# Fitting a nanobody to an Hpt domain

How does a binder grip a surface where greasy side chains, exposed backbone and charged groups lie side by side? That is the problem posed by this mostly helical site on an Hpt domain-containing protein from Planctomycetota. All the structures and outcomes here are computed predictions, and none is a measurement.

The target: MPVPPNTPGPQSQQSPIVSEFASDPDMAELVALFVQEMPARLASLKASWQSQELSEVQRLAHQIKGASGGYGFSQVGSAAAALEKSLIALSEGSSRSSTDELRSKFDELISLCQRVRT

The starting nanobody: QVQLQESGGGLVQAGGSLRLSCAKSGRDESIVMMGWFRQAPGKEREFVAAILMLGGRGNYADSVKGRFTILRDKGMNTAYLQMNSLEPEDTAVYYCAAVVLDSRSGSAEIFWGQGTQVTVSS

Backbone model:
């Protein structure tokens, strides 16, 4: 089998993230469903962020937090929780998180979500 | 300790219906997913249906799509499996499962019920 001809760009050097349930045969089908659904969740997150619909970004992060926890992707869940927490605090007027800080948390969540594999 | 109690199993003729219930009790931990698995004699346990407690979407094994529906209670401690158009091949012990996030570590842990028998006769 031929080896790929070169090292791809920076975003393709990231290692995969597998479920904490990866070795549990009972959970295999559910883990696979979560991974299969991730591209749609990413597309929705990116679209909502680009449109500055921060309440929708908060709702989507909440859903990713729950699903990631349910299927054993705790690193993804933590990043989703961090973003959600910042957005809740901003909406309540209890935080002055900068746009850069929110962007950093958003970018981290996107990066992790892109890496999930079965 | 999280405990799961199944109910609603029994004997039913082919074409019939049953509703299974699974109630969580014990420590007040966050359930993030509840689901149903089954094991027929001589077979490995297989996934049937699962629902995320946030977001509410059900996921189903291909063999039960269109016939089974998983539902959750608003209280987030009970899941139901409505089983319609039952076939003899659905005969199995049905197990409830719940995934709980550990409040300290944030890691997920799965808990299992003791199972309830469903028998579908011709």
């Amino acid at each position: 089998m031929p080896v790929p001809p070169n090292t791809p760009g920076p975003q393709s050097q990231q290692s995969p993230i597998v479920s904490e349930f990866a070795s549990d045969p009972d959970m295999a089908e559910l883990v696979a469903l979560f991974v299969q659904e991730m591209p749609a969740r990413l597309a929705s997150l990116k679209a909502s962020w680009q449109s500055q619909e921060l309440s929708e970004v908060q709702r989507l992060a909440h859903q990713i937090k729950g699903a990631s926890g349910g299927y054993g992707f705790s690193q993804v869940g933590s990043a989703a929780a961090a973003l959600e927490k910042s957005l809740i605090a901003l909406s309540e007027g209890s935080s002055r998180s900068s746009t850069d800080e929110l962007r950093s948390k958003f970018d981290e969540l996107i990066s992790l979500c892109q890496r999930v594999r079965t | 300790q999280v405990q799961l109690q199944e109910s609603g199993g029994g004997l039913v003729q082919a074409g019939g219906s049953l509703r299974l219930s699974c109630a969580k009790s014990g420590r007040d931990e966050s359930i993030v997913m509840m689901g149903w698995f089954r094991q027929a004699p001589g077979k490995e346990r297989e996934f049937v249906a699962a629902i995320l407690m946030l977001g509410g979407r059900g996921n189903y094994a291909d063999s039960v799509k269109g016939r089974f529906t998983i539902l959750r209670d608003k209280g987030m401690n009970t899941a139901y499996l409505q089983m319609n158009s039952l076939e003899p091949e659905d005969t199995a012990v049905y197990y409830c499962a719940a995934v709980v996030l550990d409040s300290r570590s944030g890691s997920a842990e799965i808990f299992w019920g003791q199972g309830t028998q469903v028998t579908v006769s011709s």

Residues are numbered sequentially along each chain, not by an antibody scheme. Every edit is to the binder, and each candidate is built from and compared with the reference, the best design so far.

## L54Q

In CDR2, L54 rests against the target's H62 and G66. Does L54Q make this a better binder?

No, it is predicted to be a worse one. Glutamine keeps the contact with H62 but loses G66, perhaps giving up nonpolar contact with nothing in return. The starting design remains the reference.

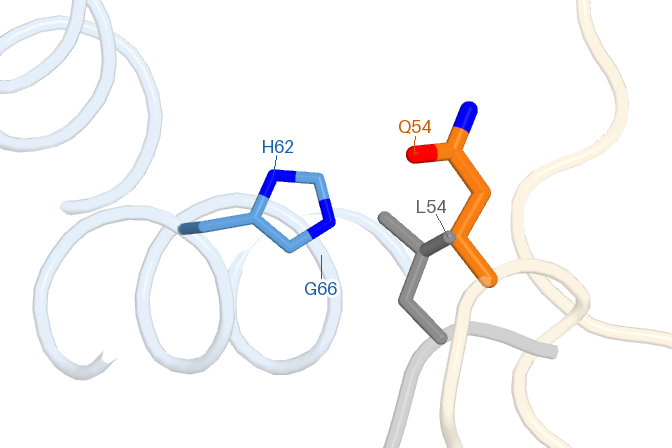
L54Q, with the old side chain in gray, the new one in orange, and the target's H62 and G66 in blue. Throughout, dashed lines are the polar contacts of just the one model drawn; a bond that most other predictions lack is treated as absent in the text.

## S107K, A108S and I110L

In CDR3, S107 grazes the target's E20, A108 touches its F21, and I110 meets its F21 and M27. Do S107K, A108S and I110L reduce affinity?

No, predicted affinity increases, and this candidate becomes the reference. S108 keeps F21 and adds hydrogen bonds, a backbone one to E20 and one to the backbone of the target's G69. L110 keeps the same partners, while K107 only brushes the target's E20 and S74. The hydrogen bonds are a plausible cause, though no edit is tested alone.

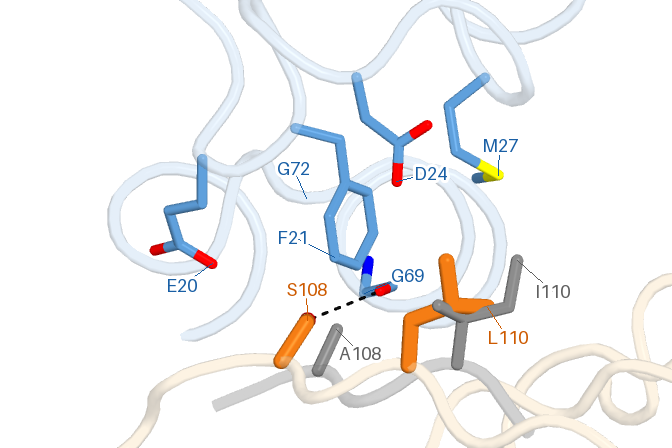
A108S and I110L near the target's E20, F21, M27 and G69.

## M33Y

M33, in CDR1, lies against the target's M27 and G70. Suppose M33Y is introduced: what happens to binding?

It is expected to weaken sharply, and the edit is dropped. The candidate cannot be placed reliably on the target, so its contacts are unknown. A rigid ring may not fit where flexible methionine does.

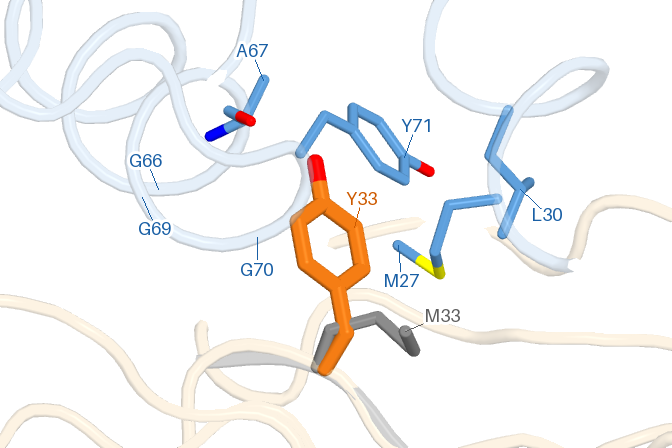
M33Y laid onto the earlier design's pose, near the target's M27, L30, G70 and Y71.

## L54D and G55D

L54 touches the target's H62 and G66, while its CDR2 neighbour G55 has no lasting contact. Is binding preserved, improved or reduced following L54D and G55D?

Improved, by prediction, and both edits join the reference. D54 stays against H62, D55 skims the target's Q63, and the binder's K107 settles against the target's E20. G66 is lost just as with L54Q, so that contact cannot be essential. Negative charge may suit the neighbourhood of the target's H62 and K65, but neither aspartate shows a salt bridge.

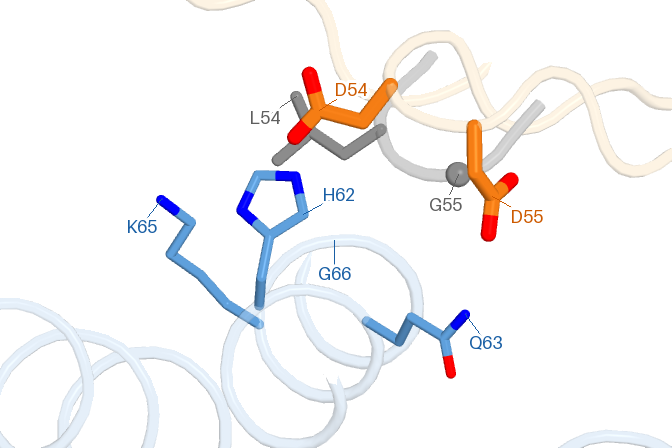
L54D and G55D beside the target's H62, Q63, K65 and G66.

## D55T and K107Y

D55 lightly touches the target's Q63, and K107 lies along the target's E20, forming a salt bridge. Do D55T and K107Y make a better binder?

No, the prediction is a far worse one, and the reference stands. T55 still skims Q63, and Y107 still meets E20 but cannot pair with its charge. Losing either binder charge could matter, and this candidate cannot separate the two.

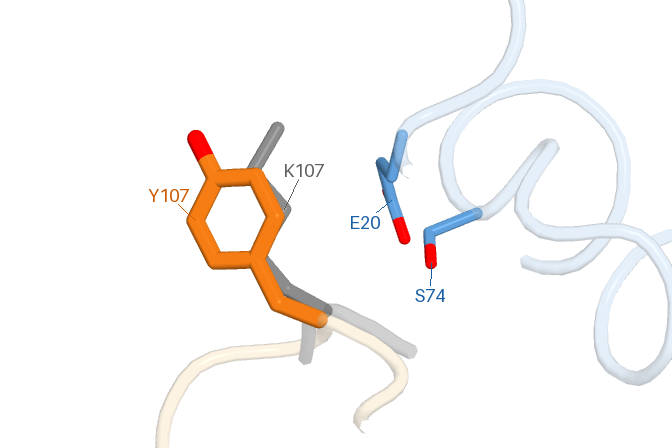
K107Y with the target's E20 and S74.

## L52T, R57N and V99Q

In CDR2, L52 sits against the target's A67 and Y71, while R57 pairs with the target's E37, close to the like charge of its R41. V99, in CDR3, covers the target's F21 and G70. Do L52T, R57N and V99Q reduce affinity?

Yes, computed affinity falls steeply, and none is kept. No dependable structure of the complex emerges. Making two hydrophobic contacts polar while removing a salt bridge probably costs too much, though each edit's share is unknown.

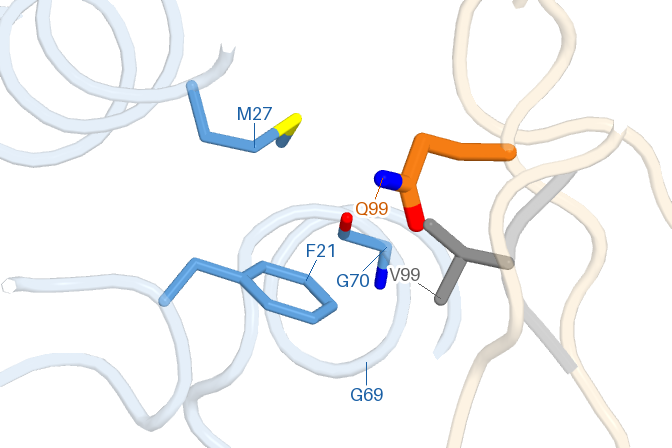
V99Q with the target's F21, M27, G69 and G70.

## G106H

G106, in CDR3, makes a backbone hydrogen bond to the target's S74. Suppose we introduce G106H: what happens to binding?

The model suggests little change, so glycine stays. H106 keeps the bond, which needs no particular side chain, and the ring probably lies clear of the target. An added hydrogen bond from the binder's S108 to the target's E20 brings no evident benefit.

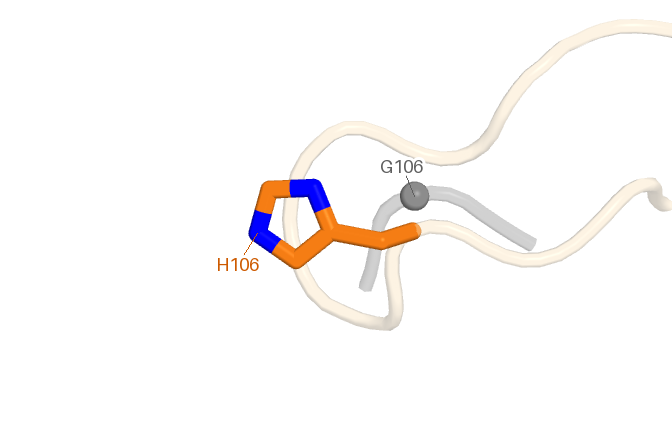
G106H, with no target residue close enough to draw.

## V99N

V99 presents a small, nonpolar side chain to the target's F21 and G70. Is binding preserved, improved or reduced following V99N?

Greatly reduced, in the model, so valine stays. N99 touches G70 and hydrogen-bonds to its backbone, but leaves F21. The binder's M33, A50 and G106 also lose the target's M27, L30 and S74, respectively. A hydrogen bond apparently cannot repay the disturbed hydrophobic fit.

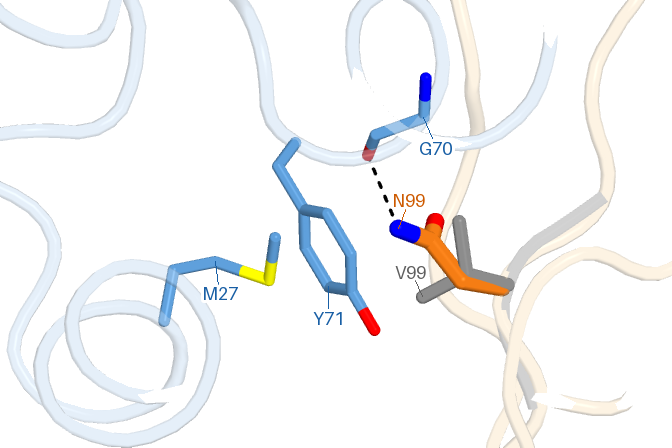
V99N near the target's M27, G70 and Y71, with the old binder laid onto the new pose.

## L52W

L52 nestles against the target's A67 and Y71. Does L52W make a better binder?

No, it is predicted to be far worse and is set aside. Tryptophan keeps both partners, reaches the target's E37 and R41, and hydrogen-bonds to Y71. Elsewhere, however, the binder's M33 shifts from the target's M27 to L30, and its K107 leaves the target's E20. The large ring may win local contacts by unseating the rest of the nanobody.

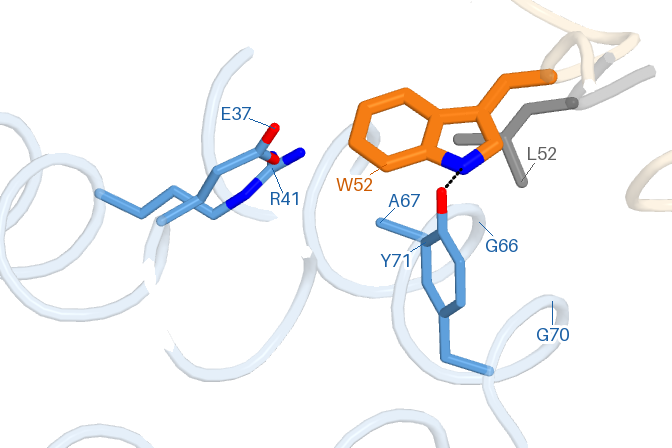
L52W among the target's E37, R41, A67 and Y71.

## G106I and S108Y

G106 bonds through backbone to the target's S74, while S108 touches the target's F21 and hydrogen-bonds to its E20 and G69. Do G106I and S108Y reduce affinity?

Yes, modelled affinity decreases, and neither is kept. I106 has no stable partner, and Y108 leans on G69 and S74 without serine's hydrogen bonds. The binder's V99 also loses the target's G70, and its K107 loses E20. Added bulk may keep CDR3 from lying close.

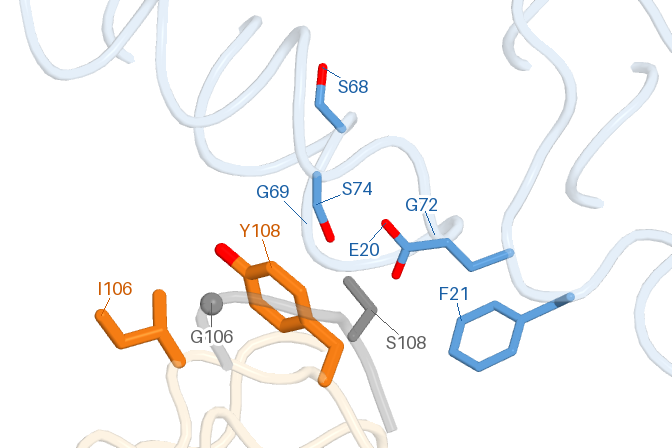
S108Y and G106I near the target's E20, F21, G69 and S74.

## M33L, R57T and S108N

M33 meets the target's M27 and G70, R57 pairs with its E37, and S108 engages its E20, F21 and G69. Suppose M33L, R57T and S108N come together: what happens to binding?

It is predicted to weaken, leaving the reference unchanged. L33 keeps G70 but trades M27 for the target's Y71, and T57 falls out of contact. N108 hydrogen-bonds to the target's G69 and S74 but gives up E20 and F21. Any of these losses might outweigh the gains, which include a hydrogen bond from the binder's D54 to the target's H62.

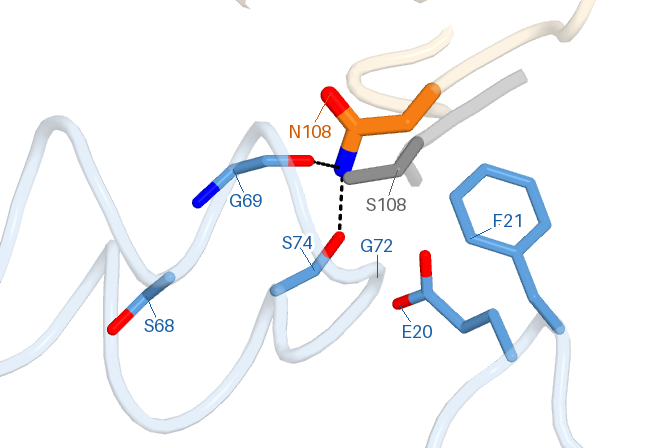
S108N with the target's E20, F21, G69 and S74.

## S103A

S103, in CDR3, makes no consistent contact with the target. Is binding preserved, improved or reduced following S103A?

Preserved, by prediction, and serine stays. Alanine finds no partner either, so the hydroxyl probably contributes little.

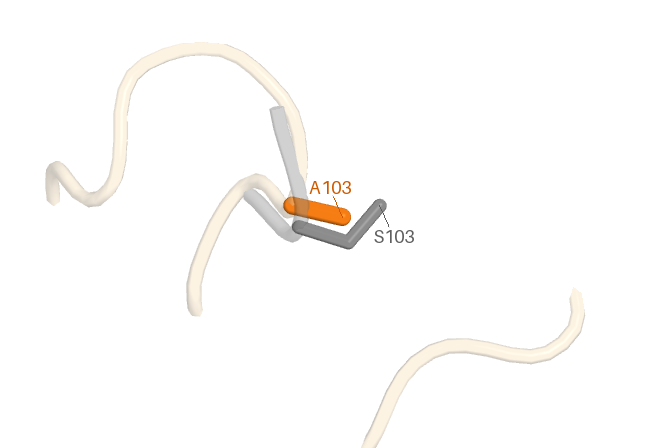
S103A, with no target residue near enough to show.

## L52F and L101A

L52 contacts the target's A67 and Y71, while L101, in CDR3, just reaches the target's S74. Do L52F and L101A make a better binder?

No, a much worse one in the model, and both are discarded. F52 keeps leucine's partners and A101 loses touch. The binder's V32 leaves the target's G69, M33 trades the target's M27 and G70 for Y71, and framework F37 gains the target's L30. The resemblance to L52W suggests that a ring here displaces CDR1, although L101A may contribute.

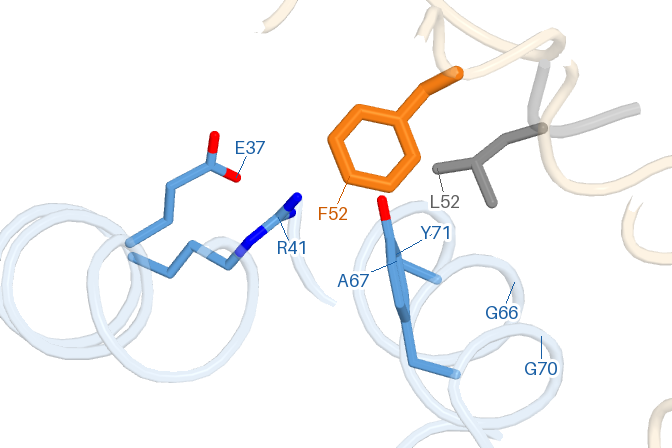
L52F among the target's E37, R41, A67 and Y71.

## V32Y

V32, in CDR1, lies over the target's G69 and G70. Does V32Y reduce affinity?

No, predicted affinity rises, and this candidate becomes the reference. Y32 covers the same glycines, although the binder's G106 loses its bond to the target's S74. Glycines leave the helix backbone exposed, and a flat ring probably covers that surface better than valine can.

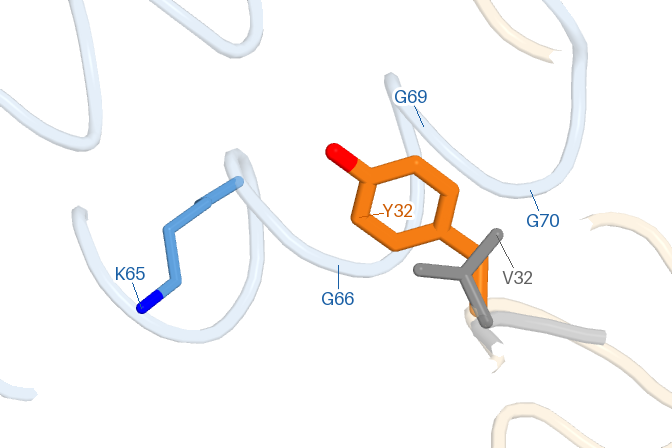
V32Y beside the target's K65, G66, G69 and G70.

## R57N, N59L and K107T

R57 pairs with the target's E37 near its R41. N59, also in CDR2, touches the target's L33 and hydrogen-bonds to its Y71, while K107 rests on its E20. Suppose R57N, N59L and K107T are introduced: what happens to binding?

Little change is predicted, and the reference holds. N57 loses the salt bridge, L59 meets the target's L30 and L33 without bonding to Y71, and T107 keeps E20. The binder's M33 moves from the target's M27 to Y71, and its F47 and A50 lose the target's E29 and L30, respectively. New hydrophobic contact and relief from R41's repulsion may offset the losses.

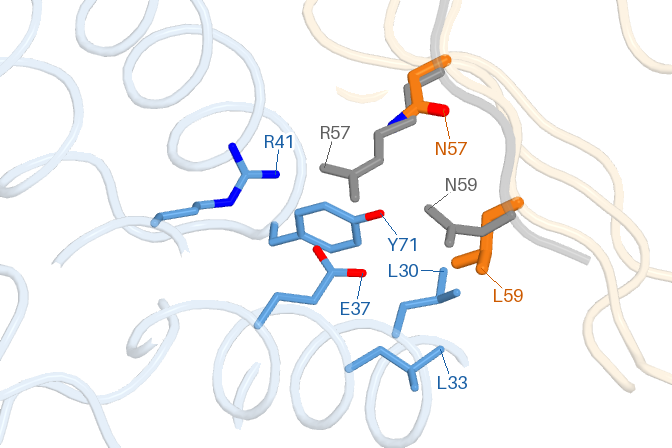
N59L and R57N near the target's L30, L33, E37, R41 and Y71.

## E109K

E109, in CDR3, only brushes the target's F21. Is binding preserved, improved or reduced following E109K?

Preserved, as computed, and the edit is not adopted. Lysine makes the same glancing contact, suggesting that charge matters little here.

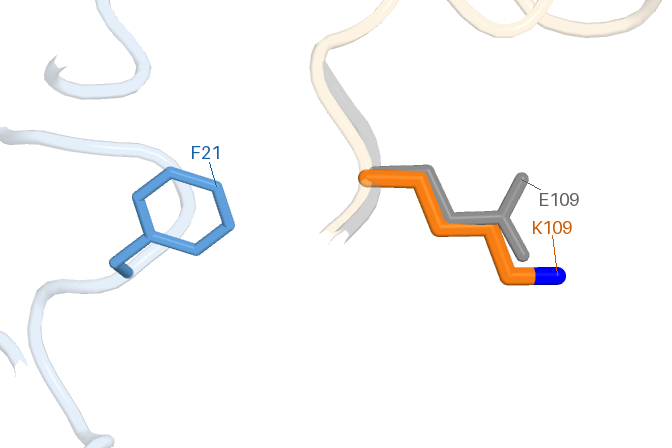
E109K beside the target's F21.

## S30D

S30, in CDR1, has no regular partner on the target. Does S30D make a better binder?

No, it is predicted to be about the same, so serine remains. Aspartate also stays out of contact, presumably leaving its charge in water.

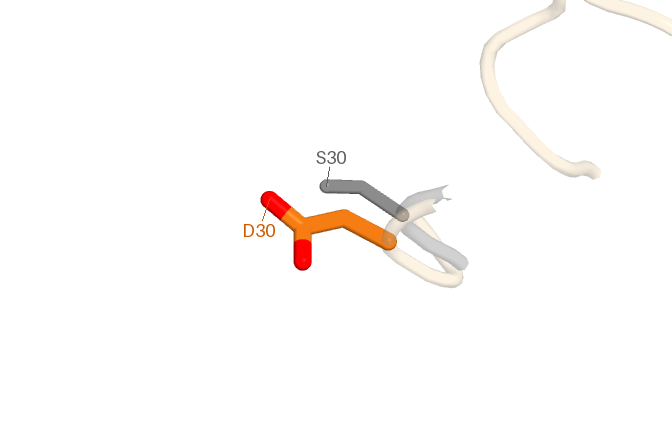
S30D, with no target residue within drawing range.

## E109L

The reference still has E109 at the fringe of the target's F21. Does E109L reduce affinity?

No, modelled affinity seems steady, and glutamate stays. Leucine also merely grazes F21, probably too lightly for its hydrophobicity to help.

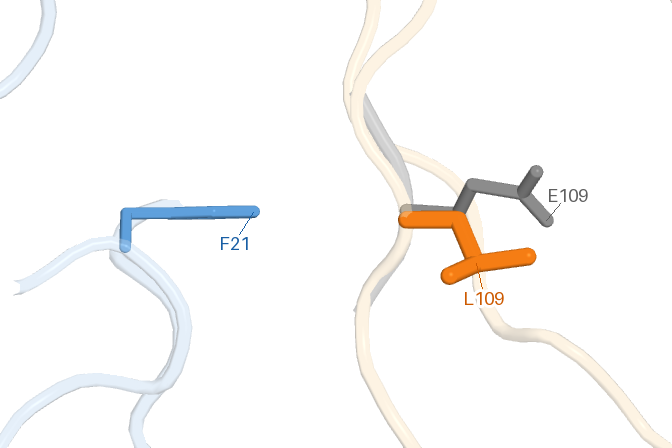
E109L next to the target's F21.

## What this target wants

The best design is the V32Y candidate, which also carries L54D, G55D, S107K, A108S and I110L. It is predicted to bind far better than the start, with a confidently modelled interface.

Its sequence: QVQLQESGGGLVQAGGSLRLSCAKSGRDESIYMMGWFRQAPGKEREFVAAILMDDGRGNYADSVKGRFTILRDKGMNTAYLQMNSLEPEDTAVYYCAAVVLDSRSGKSELFWGQGTQVTVSS

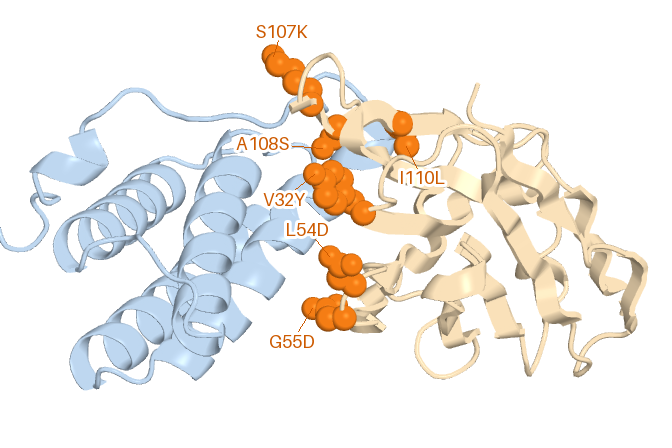
The final complex, with the target in pale blue, the binder in pale orange, and side chains that differ from the start as orange spheres.

The predictions favor a closely fitted hydrophobic centre: the binder's M33 on the target's M27, L52 on its A67 and Y71, V99 on its F21 and G70, and L110 on its F21 and M27. They also favor a flat ring at binder position 32, over the target's G69 and G70.

Around that centre, they favor a small hydrogen-bonding serine at binder position 108 and aspartates at 54 and 55, though these arrive through combined edits. The binder's R57 and K107 face the target's E37 and E20, yet both can be replaced alongside N59L at little predicted cost. Framework F37, R45 and W112 meet the target's D26, and the binder's F47 and A50 meet the target's L30, but none of these is tested.

The predictions disfavor aromatic bulk at binder positions 33 and 52, polar amides at 99, and probably larger side chains at 108. The edits tried at 30, 103 and 109 make little difference. Above all, a new contact seems worth little if it comes at the expense of the fit elsewhere.